Q: What surface of the target does this nanobody cover?

A: A largely hydrophobic patch on the helicase C-terminal domain of TGBp1, the movement and silencing protein of White clover mosaic virus. It spans a helix, a short strand and nearby loops. The structures and binding effects here all come from computation, with nothing measured in a lab.

Q: The target sequence is: EITYRFGPNTCNLLNQAFQSNITSLVTQDNISFGSPYLVDPVGTILAFQPDTYLILCLHQAPFFKVSEVIGYQWPTVTLYLACKISEIPEEERHLLFIGLTRHTESLLILGPDAFDSSP

The starting nanobody is: EVQLVESGGGLVQPGGSLRLSCAASRFTSGIEPMYWVRQAPGKGLEWVSEIKFDDGSTKYPDSVKGRFTISRDNAKNTLYLQMNSLRPEDTAVYYCAALERVEYDGLPLIVFYRGQGTLVTVSS

Predicted structure:
């Protein structure tokens, strides 16, 4: 499958997360990961998991629900995740795909992959 | 803009009960949930109950399930948290919080409102 909507770094992430085979024909893309407790969000903030709303409440950060922004894109997007990408339930994976593809230039993922809160 | 004011906190012995109140200047549209959250000394925020206005559903974490009950009185613009069988680990500042949908560039932006909190101390 070929895309013009996002770059190779986003394709690599999607192919890993969804076991797909997407190839990008655009050359620019920036993906970064961070801890929601250490890294401030940038650009448009998106979330779809209610467990992330506590973190957004802590930051007092206005955000959009992923389900309500289908068809919209922004240059810079921050996506909050409550669990590792591999742990997202099947019923939420369509929202994950949408949230991972709203950026045109850069995506910051704030979630457990960059945060270890093991008790 | 919604103003939230919590009350009803105090000192209580383990096993006791308290009822917290949250007076709101207005309730939101009801599409987004309202919450009680708490912050124990030296710790981050923990949600302890959620109520959705549109269907009335409630949600609780395992740590308080069966002991805490969230409710609301629409006529009084007041949200309640009934806390029973209190434990020392329930000691925290309790906040009332609300999500609201506001229009921003034709999209429903979600914003948070949160009160100043009310202290609950559970100690012998």
């Amino acid at each position: 499958e070929i895309t013009y909507r996002f770059g190779p770094n986003t394709c690599n992430l999607l192919n890993q997360a969804f076991q797909s085979n997407i190839t990008s024909l655009v050359t620019q893309d920036n993906i970064s990961f961070g801890s929601p407790y250490l890294v401030d969000p940038v650009g448009t903030i998106l979330a779809f998991q209610p467990d992330t709303y506590l973190i957004l409440c802590l930051h007092q950060a206005p955000f959009f629900k992923v389900s309500e922004v289908i068809g919209y894109q922004w240059p810079t997007v921050t996506l909050y995740l409550a669990c590792k990408i591999s742990e997202i339930p099947e019923e939420e994976r369509h929202l994950l795909f949408i949230g991972l593809t709203r950026h045109t230039e850069s995506l910051l993922i704030l979630g457990p992959d960059a945060f270890d809160s093991s008790p | 803009e919604v103003q939230l004011v919590e009350s009803g906190g105090g000192l209580v012995q383990p096993g006791g009960s308290l009822r917290l109140s949250c007076a709101a200047s207005r309730f939101t549209s009801g599409i987004e949930p309202m919450y009680w959250v708490r912050q124990a000394p030296g710790k981050g925020l923990e949600w302890v109950s959620e109520i959705k206005f549109d269907d009335g559903s409630t949600k609780y974490p395992d740590s308080v399930k069966g002991r805490f009950t969230i409710s609301r009185d629409n006529a009084k613009n007041t949200l309640y948290l009934q806390m029973n069988s209190l434990r020392p680990e329930d000691t925290a500042v309790y906040y009332c919080a609300a999500l609201e949908r506001v229009e921003y560039d034709g999209l429903p932006l979600i914003v948070f409102y949160r009160g100043q909190g009310t202290l609950v101390t559970v100690s012998s």

With each chain numbered sequentially, not by an antibody scheme, what does the binder swap p.Leu109Glu do?

A: The prediction is essentially unchanged. In CDR3, Leu109 rests against target Pro62, Phe63 and Phe64. Glutamate keeps Pro62 and Phe64, perhaps through its carbon stem, while binder Glu32 loses its salt bridge to target Lys65. Only a gain replaces the parent sequence, the best design so far, so leucine stays.

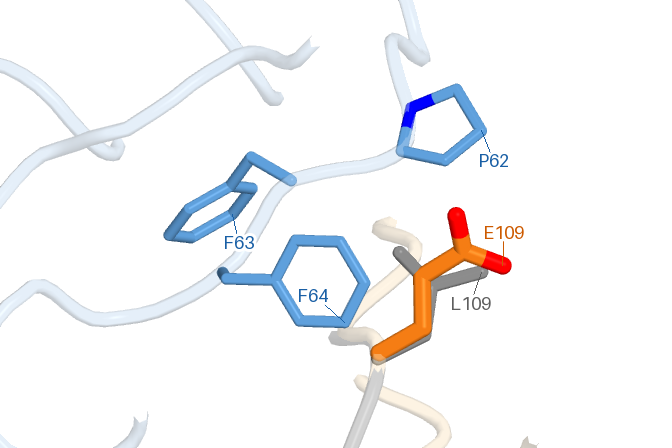
The p.Leu109Glu swap, with the old side chain gray, the new one orange, and target Pro62, Phe63 and Phe64 blue. The close-ups each come from a single predicted structure, whose polar contacts are dashed; the text follows the consensus of the predictions, so the two can differ.

Q: What about p.Leu107Gly with p.Ile110Val?

A: That is a large predicted loss. In the parent sequence, CDR3's Leu107 nestles among target Phe64, Val69, Tyr72 and Trp74, and Ile110 lies along target Phe63 and Lys65. The variant cannot be placed reliably, so its contacts are unknown. Removing leucine from that hydrophobic cluster is a plausible cause, but neither swap is isolated.

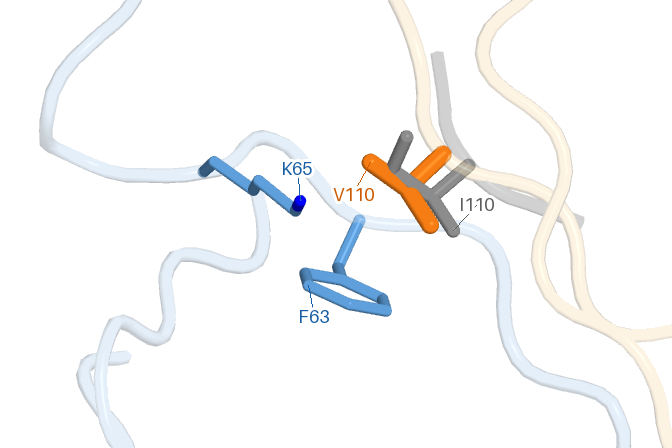
The p.Ile110Val swap beside target Phe63 and Lys65.

Q: How does p.Pro33Ile fare, in CDR1?

A: It comes out ahead in the prediction and joins the parent sequence. Proline has no lasting target contact, whereas isoleucine grazes target Tyr53, which binder Leu99 now meets too. Better nonpolar cover for that ring may explain the gain.

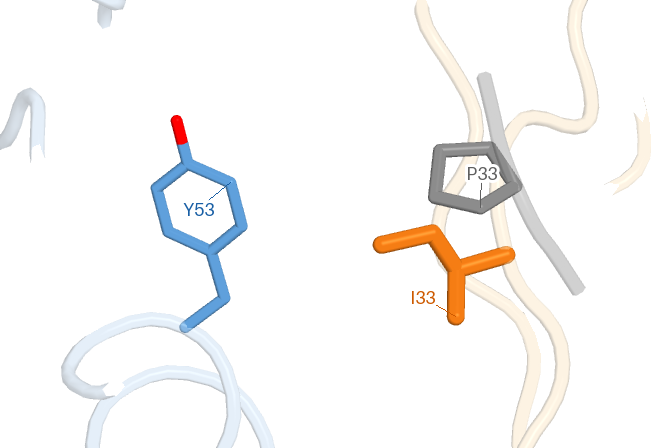
The p.Pro33Ile swap near target Tyr53.

Q: And p.Leu107Tyr, p.Leu109Gly and p.Ile110Met together?

A: This is expected to be a much weaker binder. Tyr107 keeps the target's aromatic cluster but not Val69, and Met110 preserves the backbone hydrogen bond to target Phe63. Gly109 loses target Pro62 and only skims Phe63 and Phe64. Glycine may cost both packing and loop rigidity, though its share is uncertain.

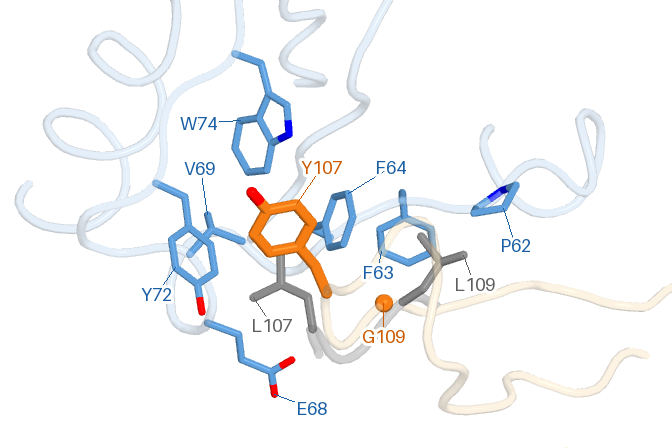
The p.Leu107Tyr and p.Leu109Gly swaps with target Pro62, Phe63, Phe64, Val69, Tyr72 and Trp74.

Q: What comes of p.Ile33Tyr with p.Phe112Asp?

A: A predicted gain, and both are carried forward. Tyr33 sits against target Tyr53, which isoleucine only brushed. In CDR3, Asp112 gives up phenylalanine's contacts with target Tyr53, Leu56 and Phe63, keeps Cys57 and adds Gln60. Binder Leu99 also reaches target Cys57. Contact between the aromatic rings may help, but this step cannot divide the credit.

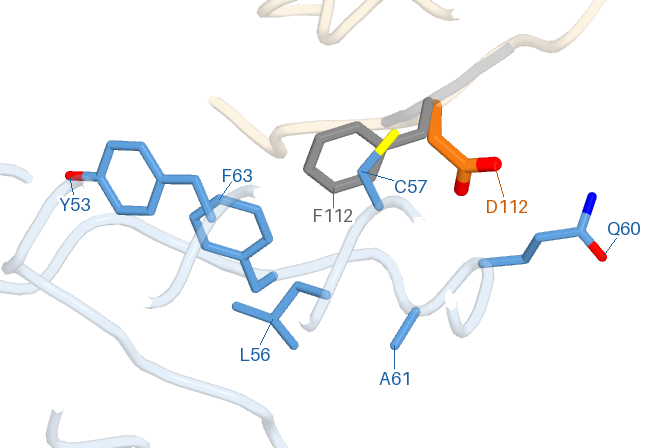
The p.Phe112Asp swap among target Tyr53, Leu56, Cys57, Gln60 and Phe63.

Q: What do p.Pro108Met, p.Ile110Val and p.Asp112His do?

A: Together they are expected to reduce affinity sharply. Pro108 leans on target Glu68, while methionine makes only glancing contacts. Val110 keeps isoleucine's partners, and His112 adds hydrogen bonds to the target backbone at Gln60 and Ala61. Those bonds do not rescue the design, possibly because proline helps shape CDR3.

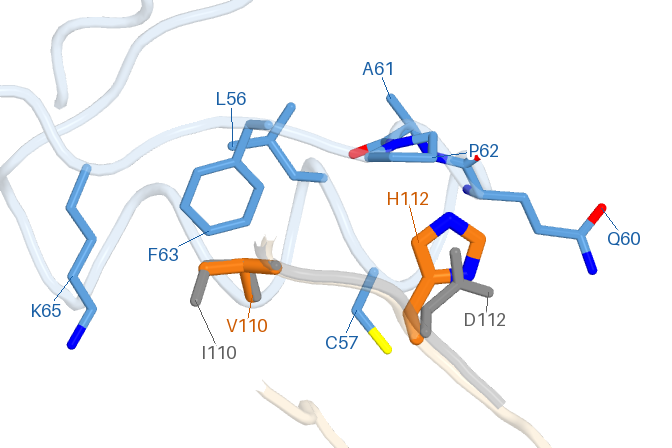
The p.Asp112His and p.Ile110Val swaps with target Cys57, Gln60, Ala61, Phe63 and Lys65.

Q: What about p.Tyr33Leu?

A: It comes out far behind in the prediction. Leucine loses tyrosine's hold on target Tyr53. Binder Tyr35, Val37 and Lys59 also part from target Leu54, Leu58 and Asp51, respectively. Hydrophobicity alone seems insufficient here, and the ring may help seat the surrounding face.

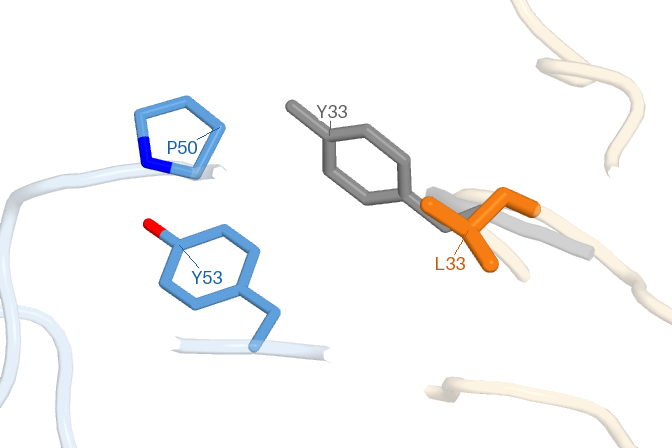
The p.Tyr33Leu swap with target Pro50 and Tyr53.

Q: How about p.Leu107Met with p.Val111Phe?

A: The pair gives a predicted loss. Met107 adds target Val69 and Trp74 to Phe64 and Tyr72, leucine's partners in the current parent sequence. Phe111 presses on target Pro62, which valine hardly reaches. The contacts grow, so they do not explain the result.

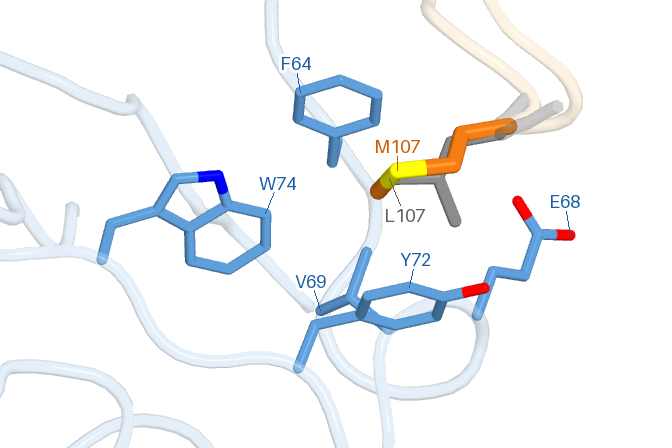
The p.Leu107Met swap amid target Phe64, Val69, Tyr72 and Trp74.

Q: What happens with p.Ala98Phe?

A: Predicted binding stays about level, so alanine remains. Near the start of CDR3, it lightly touches target Cys57. Phenylalanine finds no steady partner, suggesting that its bulk goes unused.

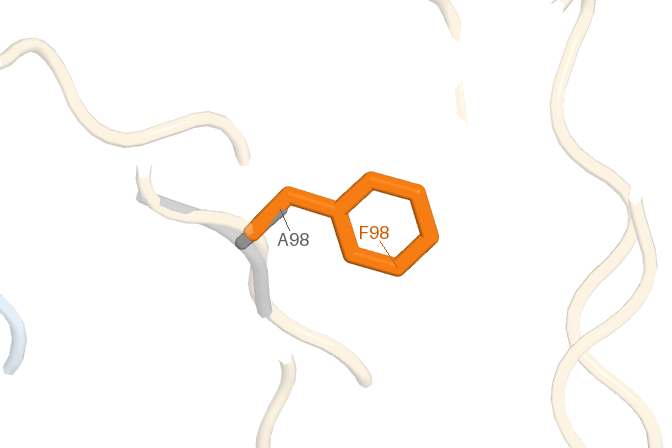
The p.Ala98Phe swap, with no target residue near enough to draw.

Q: And p.Asp112Pro?

A: No real change is predicted, and the parent sequence stands. Proline keeps aspartate's contacts with target Cys57 and Gln60 and adds Leu56 and Ala61, but binder Tyr33 slips off target Tyr53. The gains and losses may cancel.

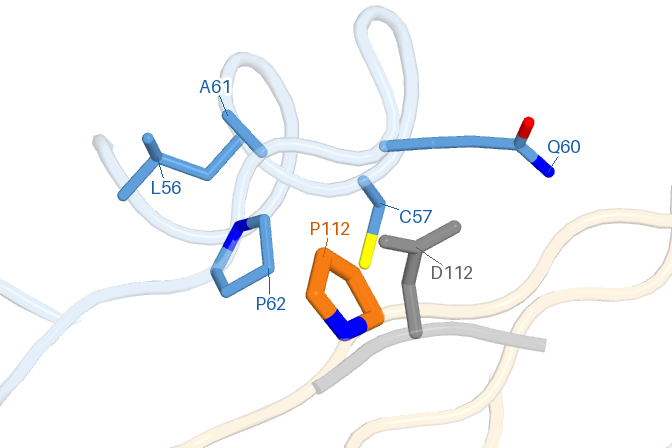
The p.Asp112Pro swap beside target Leu56, Cys57, Gln60 and Ala61.

Q: Where does p.Tyr33Gly land?

A: Far behind the parent sequence in the prediction. Glycine has no side chain to offer target Tyr53. Binder Tyr35 and Leu99 also leave target Cys57, and binder Val37 leaves target Leu58. As with leucine, the effect spreads, which fits a wider supporting role for Tyr33.

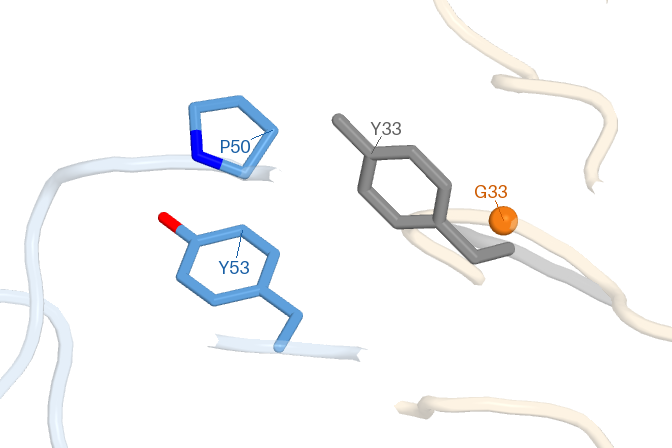
The p.Tyr33Gly swap with target Pro50 and Tyr53.

Q: What if p.Met34Leu accompanies p.Asp112Pro?

A: The prediction is roughly a tie, and neither is kept. CDR1 position 34 has no stable target contact with either side chain. Pro112 again adds target Leu56 and Ala61 while binder Tyr33 loses target Tyr53, so that ring contact alone cannot account for tyrosine's value.

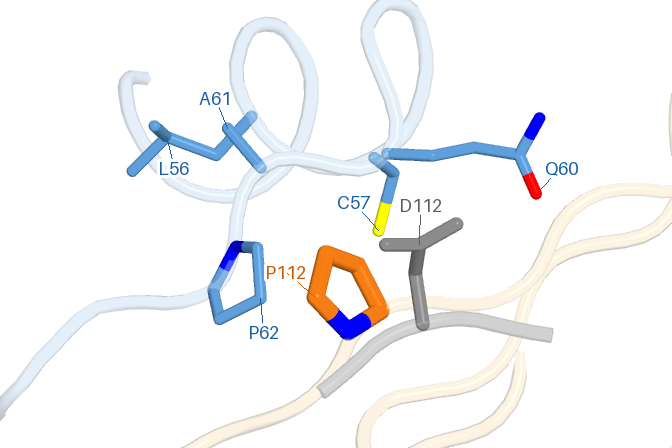
The p.Asp112Pro swap with target Leu56, Cys57, Gln60, Ala61 and Pro62.

Q: How does p.Tyr33Leu do alongside p.Ile110Val?

A: It brings a large predicted loss. Leu33 again misses target Tyr53, while Val110 retains the contacts with target Phe63 and Lys65, including the backbone bond. Leu33 alone already gives a large drop, so this says little about valine.

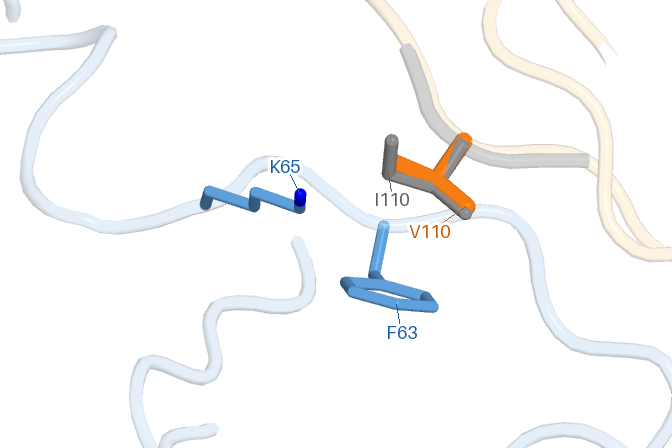
The p.Ile110Val swap next to target Phe63 and Lys65.

Q: What about p.Phe53Gly, p.Asp54Ser and p.Asp112Gly?

A: They are expected to enhance affinity, and all enter the parent sequence. The binder's own positions 53 and 54, in CDR2, make no steady target contact before or after. Gly112 only brushes target Cys57 and Gln60, where aspartate made fuller contact, and binder framework residue Val37 gains target Leu54. Less bulk might let the helix settle against the nanobody, but no single swap can be credited.

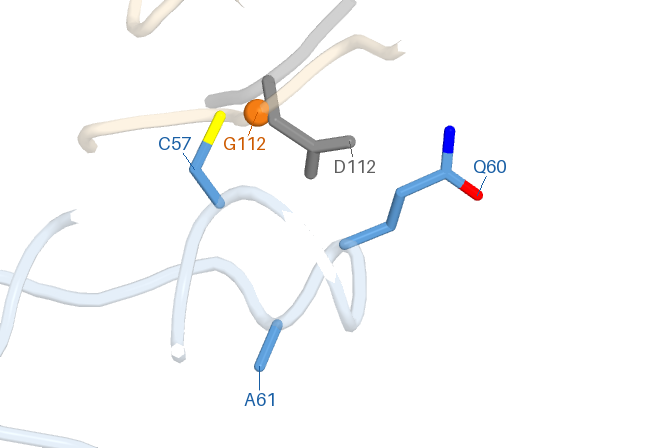
The p.Asp112Gly swap near target Cys57, Gln60 and Ala61.

Q: And p.Tyr35Ile with p.Tyr113Leu?

A: That design is expected to be a weaker binder. In CDR1, Ile35 keeps tyrosine's partners, target Leu54 and Cys57. In CDR3, Leu113 still grazes target Gln60 but no longer Cys57. Binder Val37 loses target Leu54 while binder Tyr33 gains it, so the contacts offer no clear cause.

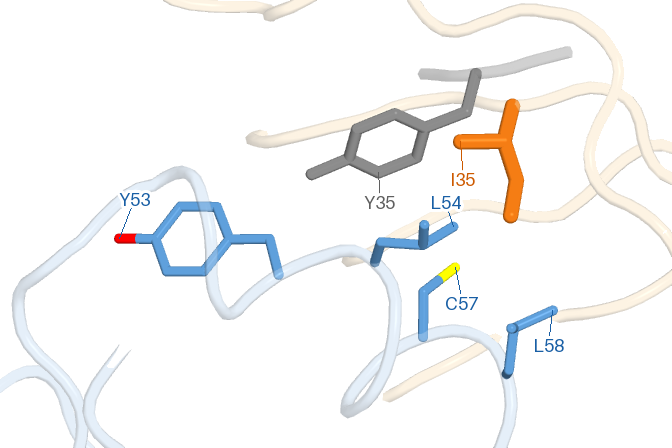
The p.Tyr35Ile swap with target Tyr53, Leu54, Cys57 and Leu58.

Q: What does p.Tyr35Asn do?

A: It is expected to reduce affinity. Asparagine keeps target Leu54 but not Cys57, and binder Val37 loses target Leu58. A small polar amide probably covers this nonpolar helix face less well than a broad ring.

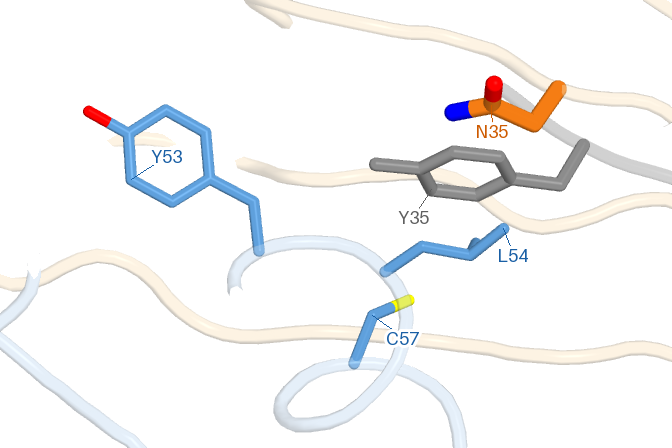
The p.Tyr35Asn swap beside target Tyr53, Leu54 and Cys57.

Q: How do p.Ala98Val and p.Arg101His fare?

A: They come out about even in the prediction and are not adopted. Valine, like alanine, just reaches target Cys57. In CDR3, His101 replaces arginine's salt bridge to target Glu68 with a hydrogen bond, suggesting that a polar partner may suffice there.

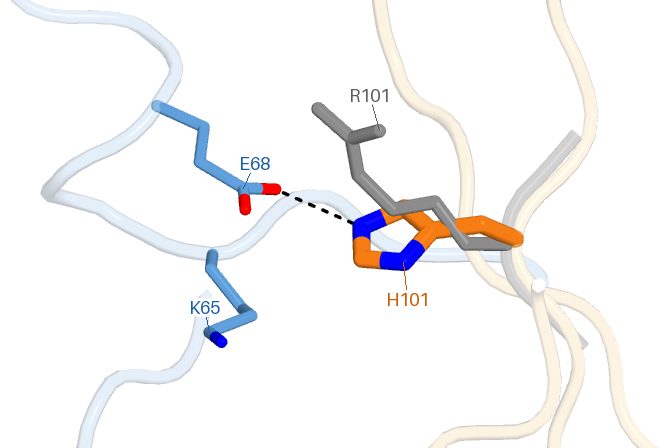
The p.Arg101His swap with target Lys65 and Glu68.

Q: What about p.Ala97Leu?

A: Expected affinity hardly moves, so the parent sequence is retained. At the base of CDR3, leucine fits against target Cys57 and Leu58, which alanine only skims. Binder Val37 loses target Leu54, possibly offsetting that.

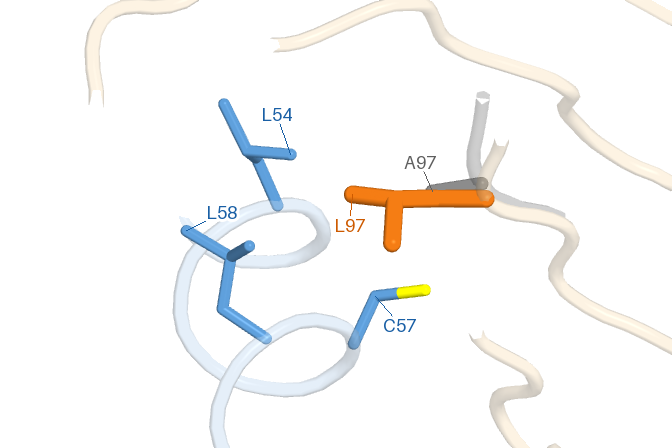
The p.Ala97Leu swap near target Leu54, Cys57 and Leu58.

Q: Which design is best overall?

A: The one carrying p.Pro33Tyr, p.Phe53Gly, p.Asp54Ser and p.Phe112Gly. It comes out far ahead of the start in the prediction, with a confidently modelled interface.

Its sequence is: EVQLVESGGGLVQPGGSLRLSCAASRFTSGIEYMYWVRQAPGKGLEWVSEIKGSDGSTKYPDSVKGRFTISRDNAKNTLYLQMNSLRPEDTAVYYCAALERVEYDGLPLIVGYRGQGTLVTVSS

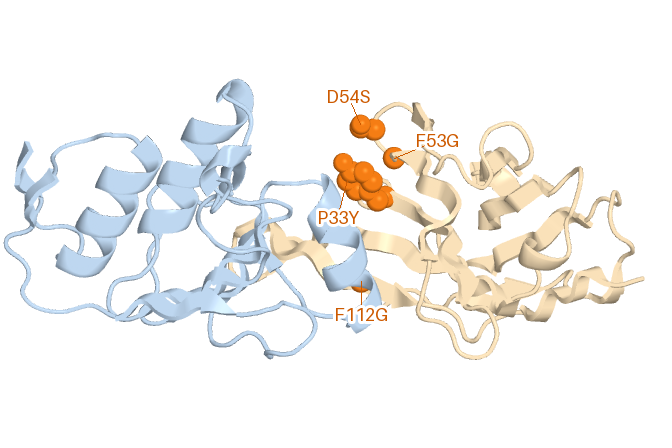
The whole final complex, with the target pale blue, the binder pale orange and side chains that differ from the start as orange spheres.

Q: So what does this target want from a binder?

A: The predictions favor broad nonpolar cover of the target helix at Tyr53, Leu54, Cys57 and Leu58. The binder supplies aromatic Tyr33 and Tyr35, both supported by single swaps, along with Leu99 and framework Val37 and Trp47.

Along the target strand and its neighboring aromatic cluster, they favor keeping binder Leu107, Pro108 and Ile110, whose backbone bonds to target Phe63, although that evidence comes from combined swaps. Binder position 109 accepts leucine or glutamate. Binder Glu32 and Arg101 pair with target Lys65 and Glu68, but neither salt bridge appears essential, and binder position 112 needs no large side chain.

The predictions argue against leucine or glycine at binder position 33, asparagine at 35 and, less certainly, glycine at 107 or 109. Extra bulk at 97 or 98 brings no expected benefit, and added contacts alone do not ensure a predicted gain.